# Tuning a minibinder against a metallo-beta-lactamase domain protein

The target is a metallo-beta-lactamase domain-containing protein from Bacteroidota: MKIQKIISGIALFTLCLLANTAAYAQFPMPDHVPIWDANKVTLKLHKISENVYAVSPSTTETETTKGIAQATSAGFIVGDKGVLLIETMLSKGLYDQLYKLIRSVTPKPIIYAINTSDHGDHCFGNYLLPKETIVIQNEFCKDNLAKNYDNIKQFMIMLFGKGRGIEESVYRPADITIAINQTMKIDMGKGNIVEVINVGTAQSPADLFVYLKSASGNVLWAGNPFIAESPTIPWLFDGYFLEPVQNLNKIYNMISDKDIVVPGHGRITNKAGIKYTIDYVTALQTNVENAVKKASL

The starting design is a helical minibinder of 87 residues: MLPMLVFRLGKELADGPDYDIKEAREILKEIRKERVNDRVLLVMNLVNGAHYFAHLAGVPAEELQNSREPSAEAILELIEEVESSED

The predicted pose of the binder on its target:
Amino acid sequence: MKIQKIISGIALFTLCLLANTAAYAQFPMPDHVPIWDANKVTLKLHKISENVYAVSPSTTETETTKGIAQATSAGFIVGDKGVLLIETMLSKGLYDQLYKLIRSVTPKPIIYAINTSDHGDHCFGNYLLPKETIVIQNEFCKDNLAKNYDNIKQFMIMLFGKGRGIEESVYRPADITIAINQTMKIDMGKGNIVEVINVGTAQSPADLFVYLKSASGNVLWAGNPFIAESPTIPWLFDGYFLEPVQNLNKIYNMISDKDIVVPGHGRITNKAGIKYTIDYVTALQTNVENAVKKASL
Amino acid sequence: MLPMLVFRLGKELADGPDYDIKEAREILKEIRKERVNDRVLLVMNLVNGAHYFAHLAGVPAEELQNSREPSAEAILELIEEVESSED
Repeated sequence: MKIQKIISGIALFTLCLLANTAAYAQFPMPDHVPIWDANKVTLKLHKISENVYAVSPSTTETETTKGIAQATSAGFIVGDKGVLLIETMLSKGLYDQLYKLIRSVTPKPIIYAINTSDHGDHCFGNYLLPKETIVIQNEFCKDNLAKNYDNIKQFMIMLFGKGRGIEESVYRPADITIAINQTMKIDMGKGNIVEVINVGTAQSPADLFVYLKSASGNVLWAGNPFIAESPTIPWLFDGYFLEPVQNLNKIYNMISDKDIVVPGHGRITNKAGIKYTIDYVTALQTNVENAVKKASL
Repeated sequence: MLPMLVFRLGKELADGPDYDIKEAREILKEIRKERVNDRVLLVMNLVNGAHYFAHLAGVPAEELQNSREPSAEAILELIEEVESSED
């Protein structure tokens, strides 16, 4: 028992400490080792098709294959009357870059902004949006931000560090909410229909998928519902595991192999990225269930 | 917030065999209040969290992917040790 206790604790910390991280194992303050540094991120514009754009960190293509965590990806669609924006980023600096990229292709007003998550790296730029912009969120996302904005901000500062433009963020309520199992459709013109989909709990109950239906090719912004690719892993710390497998399968079956998938973090992909995450969660569940059953015998 | 509690637990356990077991128990009690009172869900959450700690510590991502480490058994034994220690 004492040997197994020490070995079990050492095994967990040895895995975390394989890189001589004994001092690092106390988890450095946010200013020592941020997951990524918002002040060093440069956003790049990617034209998917006419009027359809993704935005991601310039390092995404080279660093994702090394398993290096990437800052938030965004996107926007230029419609007849204005821009539909997906994500507002973590910080003022990143929002300002995103805004400049939008202005580089269109002077049209930002009429919609959609947040795919209540995680601050997707929505903390909302306060910077024009007053007339219609903010759309999952119903749970709006409620959670209203109650917990300061706690979420402290967690973002812990992860990403002080002095990165996170502290300035202030709560801005959504104008429209999407309830569980509902879809809002937005006609952008030119045959482009945007579907804002609440399938229920993915990474959390706060998630939305944004699905562009277009003659030029369909695009799914998978958002923060933890789409990943090897060697990266999905984030599951919100504590939702069982519902995500069912709800990710709904999205997987809704879209085709030809559809482009823009993850919340990482490279543009297709539905194989959704399957990767389903397979990861399924294997984790099986392994844990087996261990729990074995321990109770 | 559950993610913040998981980071606090990992930070406490990172002191090795001399970690403050009373503090770890209090953090674990708060984690269980966050929808993960079920033992399978708790262990899944902590395994994924420990995987992320290893990633932050510079463990090669290929090792994390291939092994799905750390072992569910190791984390389960650790939880039982923390929860049973002062009863």

The site centres on a largely hydrophobic target loop running from P231 to F241. The binder lays its third helix along it, with Y52 against target W235 and F237, and N48 hydrogen bonding to the loop's backbone. The binder's N-terminal residues gather around target F155, while its third and fourth helices cover a helical stretch carrying target L284, V288 and V292.

All structures and binding effects here are computed, not measured, and may be mistaken. Each design is made from the best one so far, the incumbent, and compared with it.

## R68Q

With R68Q in the binder's fourth helix, computed binding goes up. The arginine only grazes target N287, whereas the glutamine hydrogen bonds to it and packs against both N287 and L284. A shorter, neutral side chain seems to fit this helical surface better.

The binder also shifts, bringing its H55 against target T232 and I233 and giving its A61 a backbone hydrogen bond to target P231, though binder N48 loses its bond to target P234. This design becomes the incumbent.

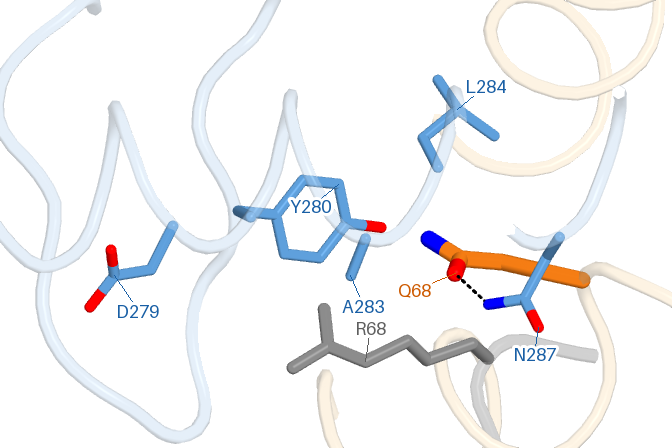
R68Q beside target D279, Y280, A283, L284 and N287, with the old side chain in gray, the new one in orange and the target's residues in blue. The close-ups each come from a single predicted structure, whose polar contacts are dashed; the text counts only contacts that most of the models share.

## N45L, F53L and L78F

Combining N45L and F53L in the third helix with L78F in the fourth scores far below the incumbent. Beforehand, binder N45 rests on target F241, while F53 and L78 only brush target L159 and L12, respectively. The variant cannot be placed reliably on the target, so there are no new contacts to interpret, and no single mutation can be blamed.

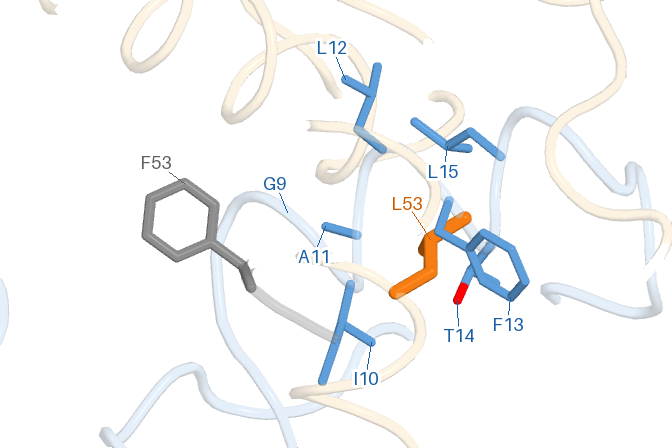
F53L, with the variant overlaid on the earlier design's pose, near target G9 through L15.

## L56Q

L56Q, late in the third helix, sends computed binding sharply down. The leucine makes only glancing contact with target A69, and the glutamine finds no lasting partner. As the binder moves, its Y52 leaves target F237, its Q68 leaves target L284, and the backbone bond to target P231 disappears. The leucine may support the binder's own packing in a way a polar side chain cannot.

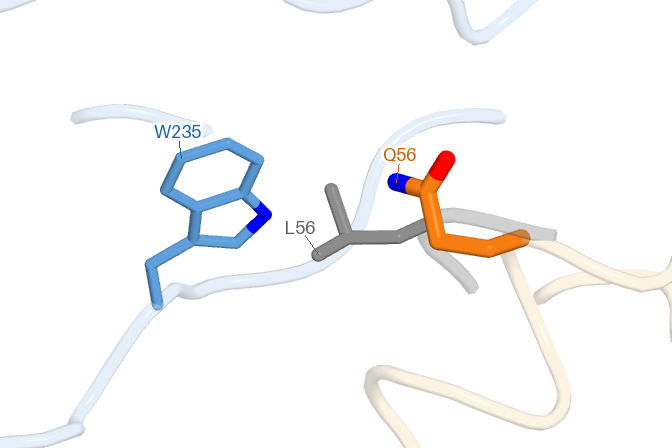
L56Q near target W235, with the old binder overlaid on the new pose.

## F53L

On its own, F53L scores about level with the incumbent and is not kept. The pose shifts, and a faint contact with target L159 gives way to leucine packing against target F27. Either hydrophobic side chain appears acceptable here, so F53L by itself does not reproduce the earlier triple's drop.

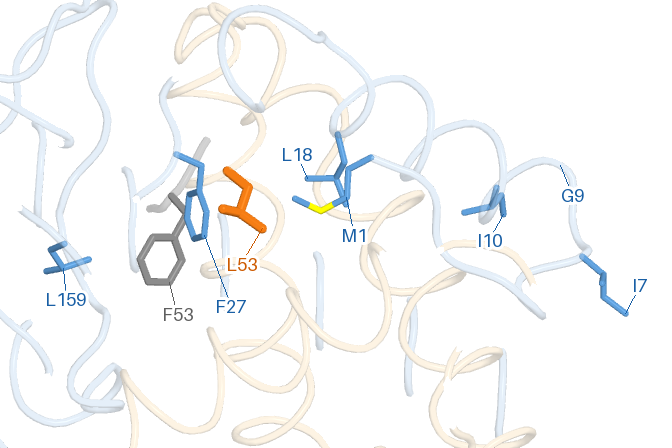
F53L with nearby target residues including I10, L18, F27 and L159.

## P17E

Computed binding holds steady with P17E, in the loop after the first helix. Although the pose changes, neither proline nor glutamate keeps a consistent contact with the target, which may be why such different side chains are tolerated. The incumbent stays.

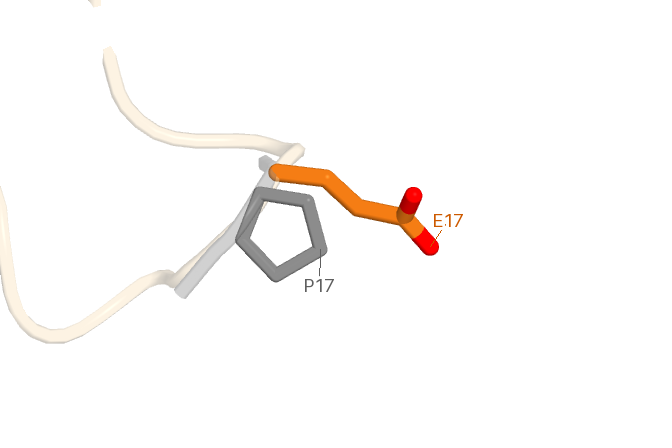
P17E, with the old binder overlaid on the new pose and no target residue close enough to draw.

## E73R

The charge reversal E73R, in the fourth helix, scores much the same as the incumbent. The glutamate packs against target A291 and forms a salt bridge with target K294; the arginine loses that bridge and only skims A291. Meanwhile binder E69 settles onto A291 and binder F7 regains target L159, perhaps making up the difference. The mutation is not carried forward.

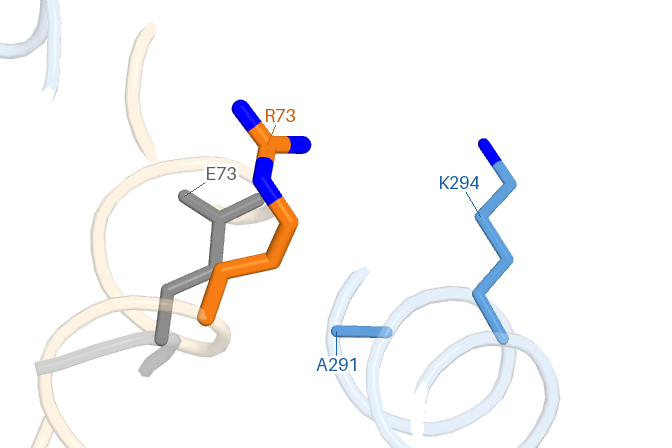
E73R alongside target A291 and K294.

## G16D

G16D, in the loop after the first helix, lands far below the incumbent. Neither residue has a stable target contact, yet the binder moves and its Q68 loses hold of target L284 and N287. A hydrogen bond gained between binder N48 and target Y280 does not rescue it. Glycine allows backbone angles that other residues find costly, so replacing it may distort the loop and reposition the helices.

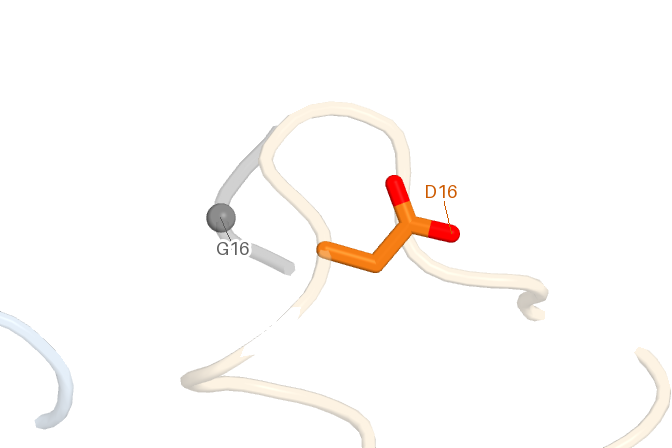
G16D, with the old binder superimposed on the new pose and no target residue within drawing range.

## L2H, K11A and L64H

Computed binding goes down when L2H and K11A in the first helix join L64H in the fourth. Binder L2 lightly touches target F237, D238 and G239, contacts the histidine does not maintain. Position 11 has no steady partner in either form, and position 64 stays against target I233. Elsewhere, binder P3 and R35 lose their packing on target F155 and Y240, respectively. Swapping leucines for more polar histidines beside a hydrophobic loop is a plausible cost, but the mutations cannot be separated.

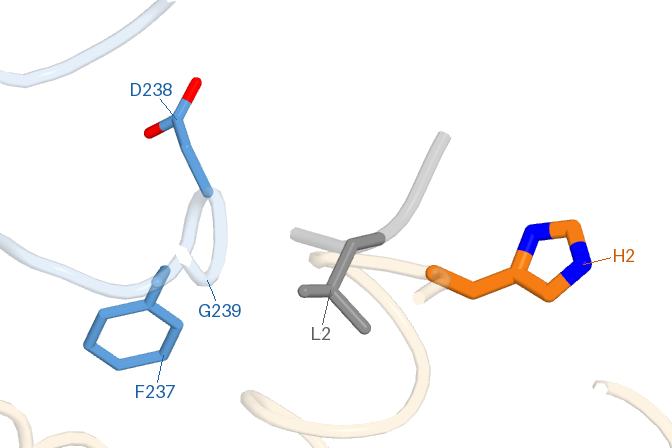
L2H next to target F237, D238 and G239.

## P17E, N45L and Y52F

The design carrying P17E, N45L and Y52F scores above the incumbent. In the third helix, L45 keeps the asparagine's contact with target F241 and adds F237. Binder F52 keeps the tyrosine's partners, target W235 and F237, and also reaches target I68 and I233. In the loop, E17 merely grazes target I10. Binder N48 gains hydrogen bonds to target Y280 and the P234 backbone, while binder A61 loses its bond to target P231.

Removing an amide and a hydroxyl probably lets the helix sit more snugly on this nonpolar patch. P17E made no difference alone, which points toward the other two mutations without isolating either. All three join R68Q in the new incumbent.

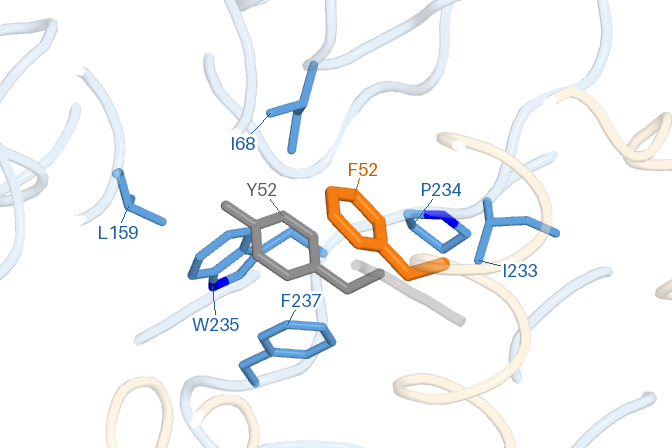
Y52F among target I68, L159, I233, P234, W235 and F237.

## G10F, A61V and E81K

Together, G10F, A61V and E81K lower computed binding. In the first helix, F10 reaches target F27 and M29, where glycine only brushed target L17. In the fourth, V61 keeps target P231 but trades T232 and I233 for G67, and position 81 remains without a steady contact. Binder Q65 also loses target Y276 and Y280, and binder Q68 its hydrogen bond to target N287. Added bulk at position 10 or 61 may be nudging the fourth helix out of place.

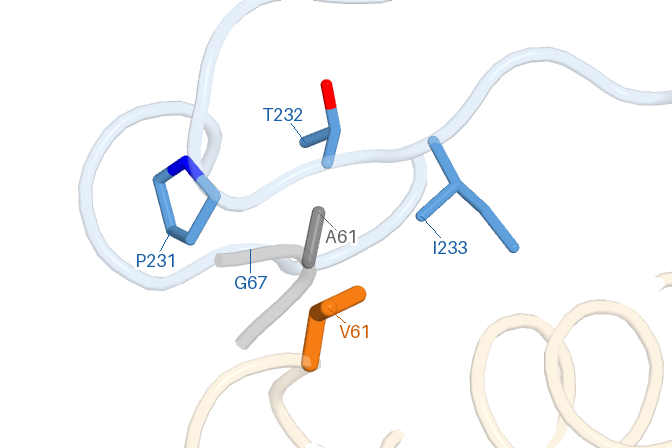
A61V near target G67, P231, T232 and I233, with the old binder overlaid on the new pose.

## L56Q revisited

Applied to the current incumbent, L56Q again scores far below it. A marginal contact with target A69 becomes an equally marginal one with target I35. The larger changes lie elsewhere: binder H55 and A61 both come off target I233, and binder Q68 comes off target L284. A large drop in two backgrounds strengthens the inference that this leucine helps position other residues.

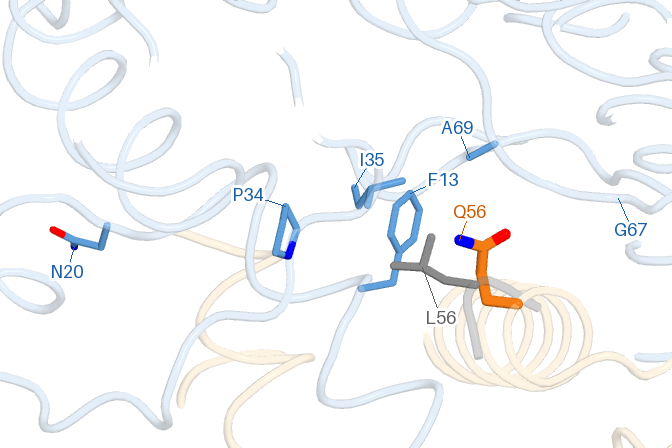
L56Q with target F13, N20, P34, I35, G67 and A69.

## L78F

Computed binding falls steeply with L78F alone. Neither side chain holds a contact with the target, but binder H55 and A61 lose target I233, and binder Q65 loses its packing on target Y280. Since both residues are hydrophobic, shape is the likelier problem: the larger ring may disturb packing within the binder. It could also have contributed to the drop seen with N45L and F53L.

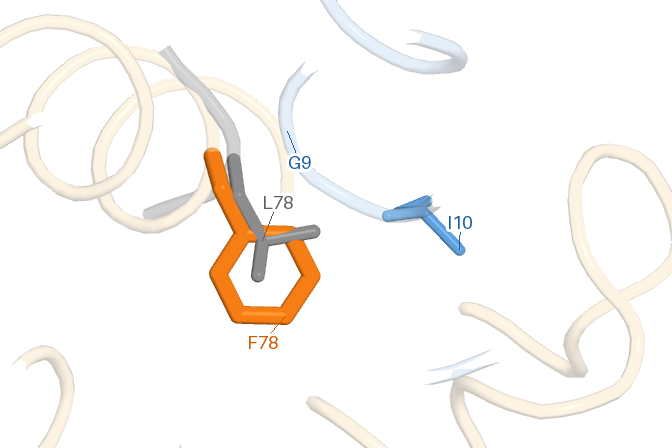
L78F with target G9 and I10.

## A14E, F53L and E81K

A14E, F53L and E81K put the design far below the incumbent. In the first helix, A14 sits against target L17, while its charged replacement scarcely reaches target L12. Binder F53 packs against target F237 in this incumbent, and leucine gives that up for a light touch on target T14. Position 81 again has no steady partner.

The fourth helix also loses packing on target I233, Y280 and L284. A charge at a hydrophobic contact is a reasonable suspect, though F53L, neutral earlier, may matter more in this background.

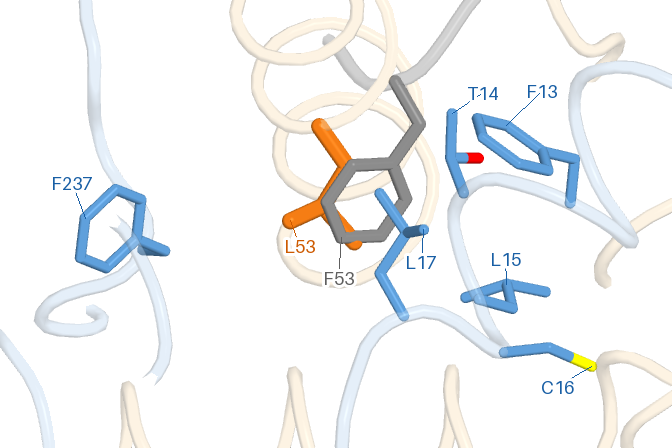
F53L near target F13 through L17 and F237.

## L41Q, L56Q and L78F

With L41Q, L56Q and L78F, computed binding goes down. Binder Q41, in the third helix, retains the leucine's contact with target F241. Q56 grazes target I35 as well as A69, and F78 finds target I6 where leucine had no partner. Binder Q68 loses its packing on target L284 and N287, and binder E69 also leaves N287. The drop is smaller than for L56Q or L78F alone, which the contacts do not clearly explain.

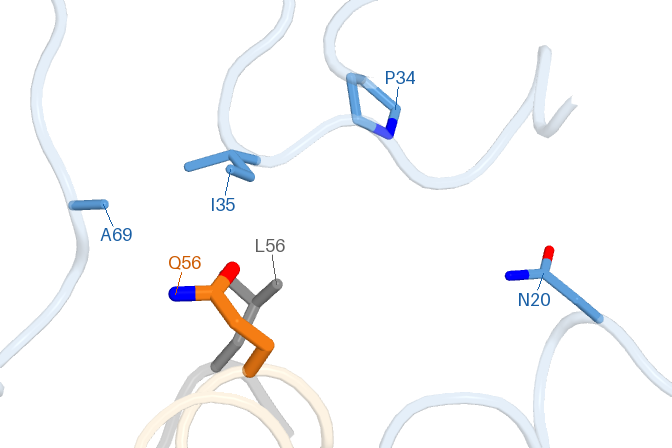
L56Q beside target N20, P34, I35 and A69.

## A14L, A50V and Q65M

The combination of A14L, A50V and Q65M scores far below the incumbent. Binder A14 and A50, in the first and third helices, rest on target L17 and F13, respectively, and neither larger replacement keeps a steady contact. In the fourth helix, M65 stays on target Y280 but loses the glutamine's packing and hydrogen bond with target Y276. Binder R35 also loses its bond to target Y240. Extra hydrophobic bulk seems a poor substitute for a close fit and a polar partner, although each mutation's share is unknown.

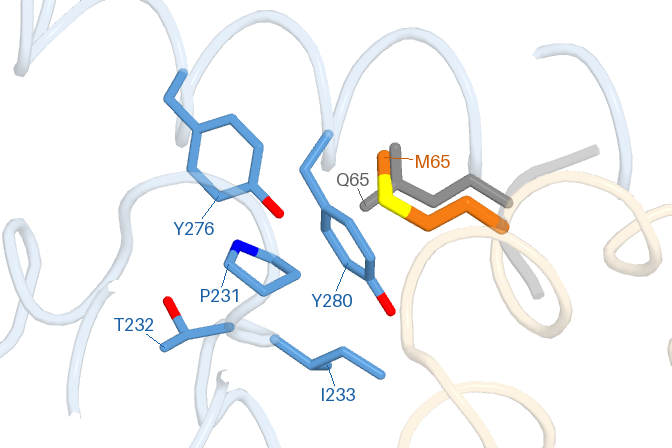
Q65M with target P231, T232, I233, Y276 and Y280.

## M1Q, L13Y and Q68R

Computed binding declines with M1Q, L13Y and Q68R. At the binder's N-terminus, methionine packs against target N151, I152 and F155, whereas glutamine only skims I152. In the first helix, Y13 loses the leucine's contact with target F13. The restored R68 keeps most of the glutamine's interactions, including the hydrogen bond to target N287, but not the one to the backbone of target L284. Each mutation gives something up, so any of them could contribute.

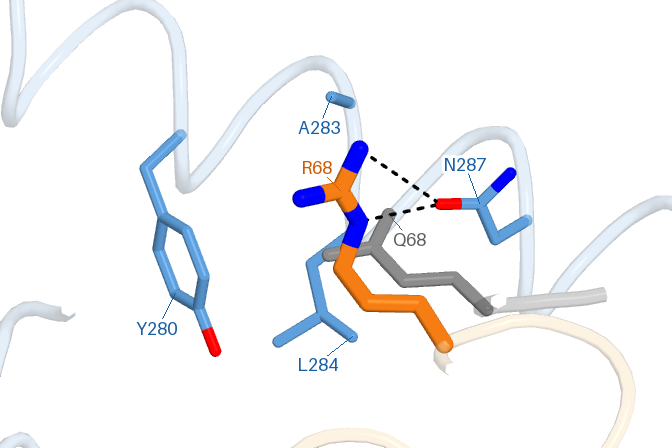
Q68R beside target Y280, A283, L284 and N287.

## The final design

The best design carries P17E, N45L, Y52F and R68Q. It scores far above the start in computed binding, and its interface is predicted with confidence.

Its sequence is: MLPMLVFRLGKELADGEDYDIKEAREILKEIRKERVNDRVLLVMLLVNGAHFFAHLAGVPAEELQNSQEPSAEAILELIEEVESSED

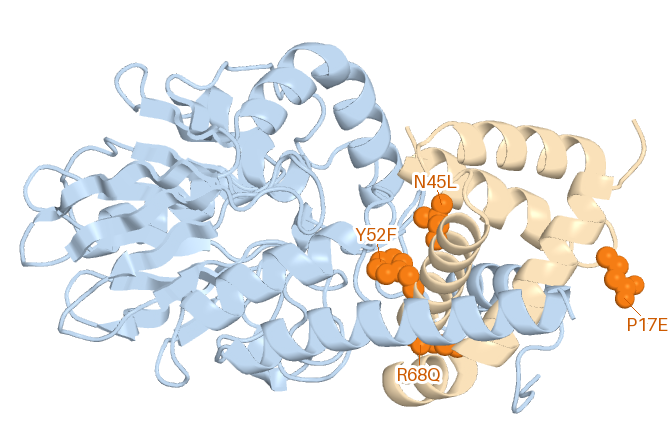
The whole final complex, with the target in pale blue, the binder in pale orange and the side chains changed by P17E, N45L, Y52F and R68Q as orange spheres.

## What this target wants from a binder

The predictions favor a hydrophobic face against target I233, W235, F237 and F241. Binder L45 and F52, introduced together, supply it alongside L41, M44 and F53. On one flank, binder M1, P3, M4 and F7 cover target F155. On the other, binder V43, V47, A72 and L76 follow the target helix from L284 to V292.

Polar side chains are favored where they have a specific partner. Binder N48 bonds to the target loop's backbone and Y280, binder R35 to target D238 and Y240, and binder Q65 to target Y276. Glutamine at binder position 68, against target L284 and N287, is the only gain traced to a single mutation, and its packing on L284 is lost in several lower-scoring designs.

The predictions also favor keeping binder G16, L56 and L78. They hardly touch the target, yet aspartate, glutamine and phenylalanine, respectively, bring computed binding far down. Enlarging the binder's alanines at 14, 50 and 61, or making M1 and L2 polar, also looks best avoided, though that evidence comes only from combined mutations.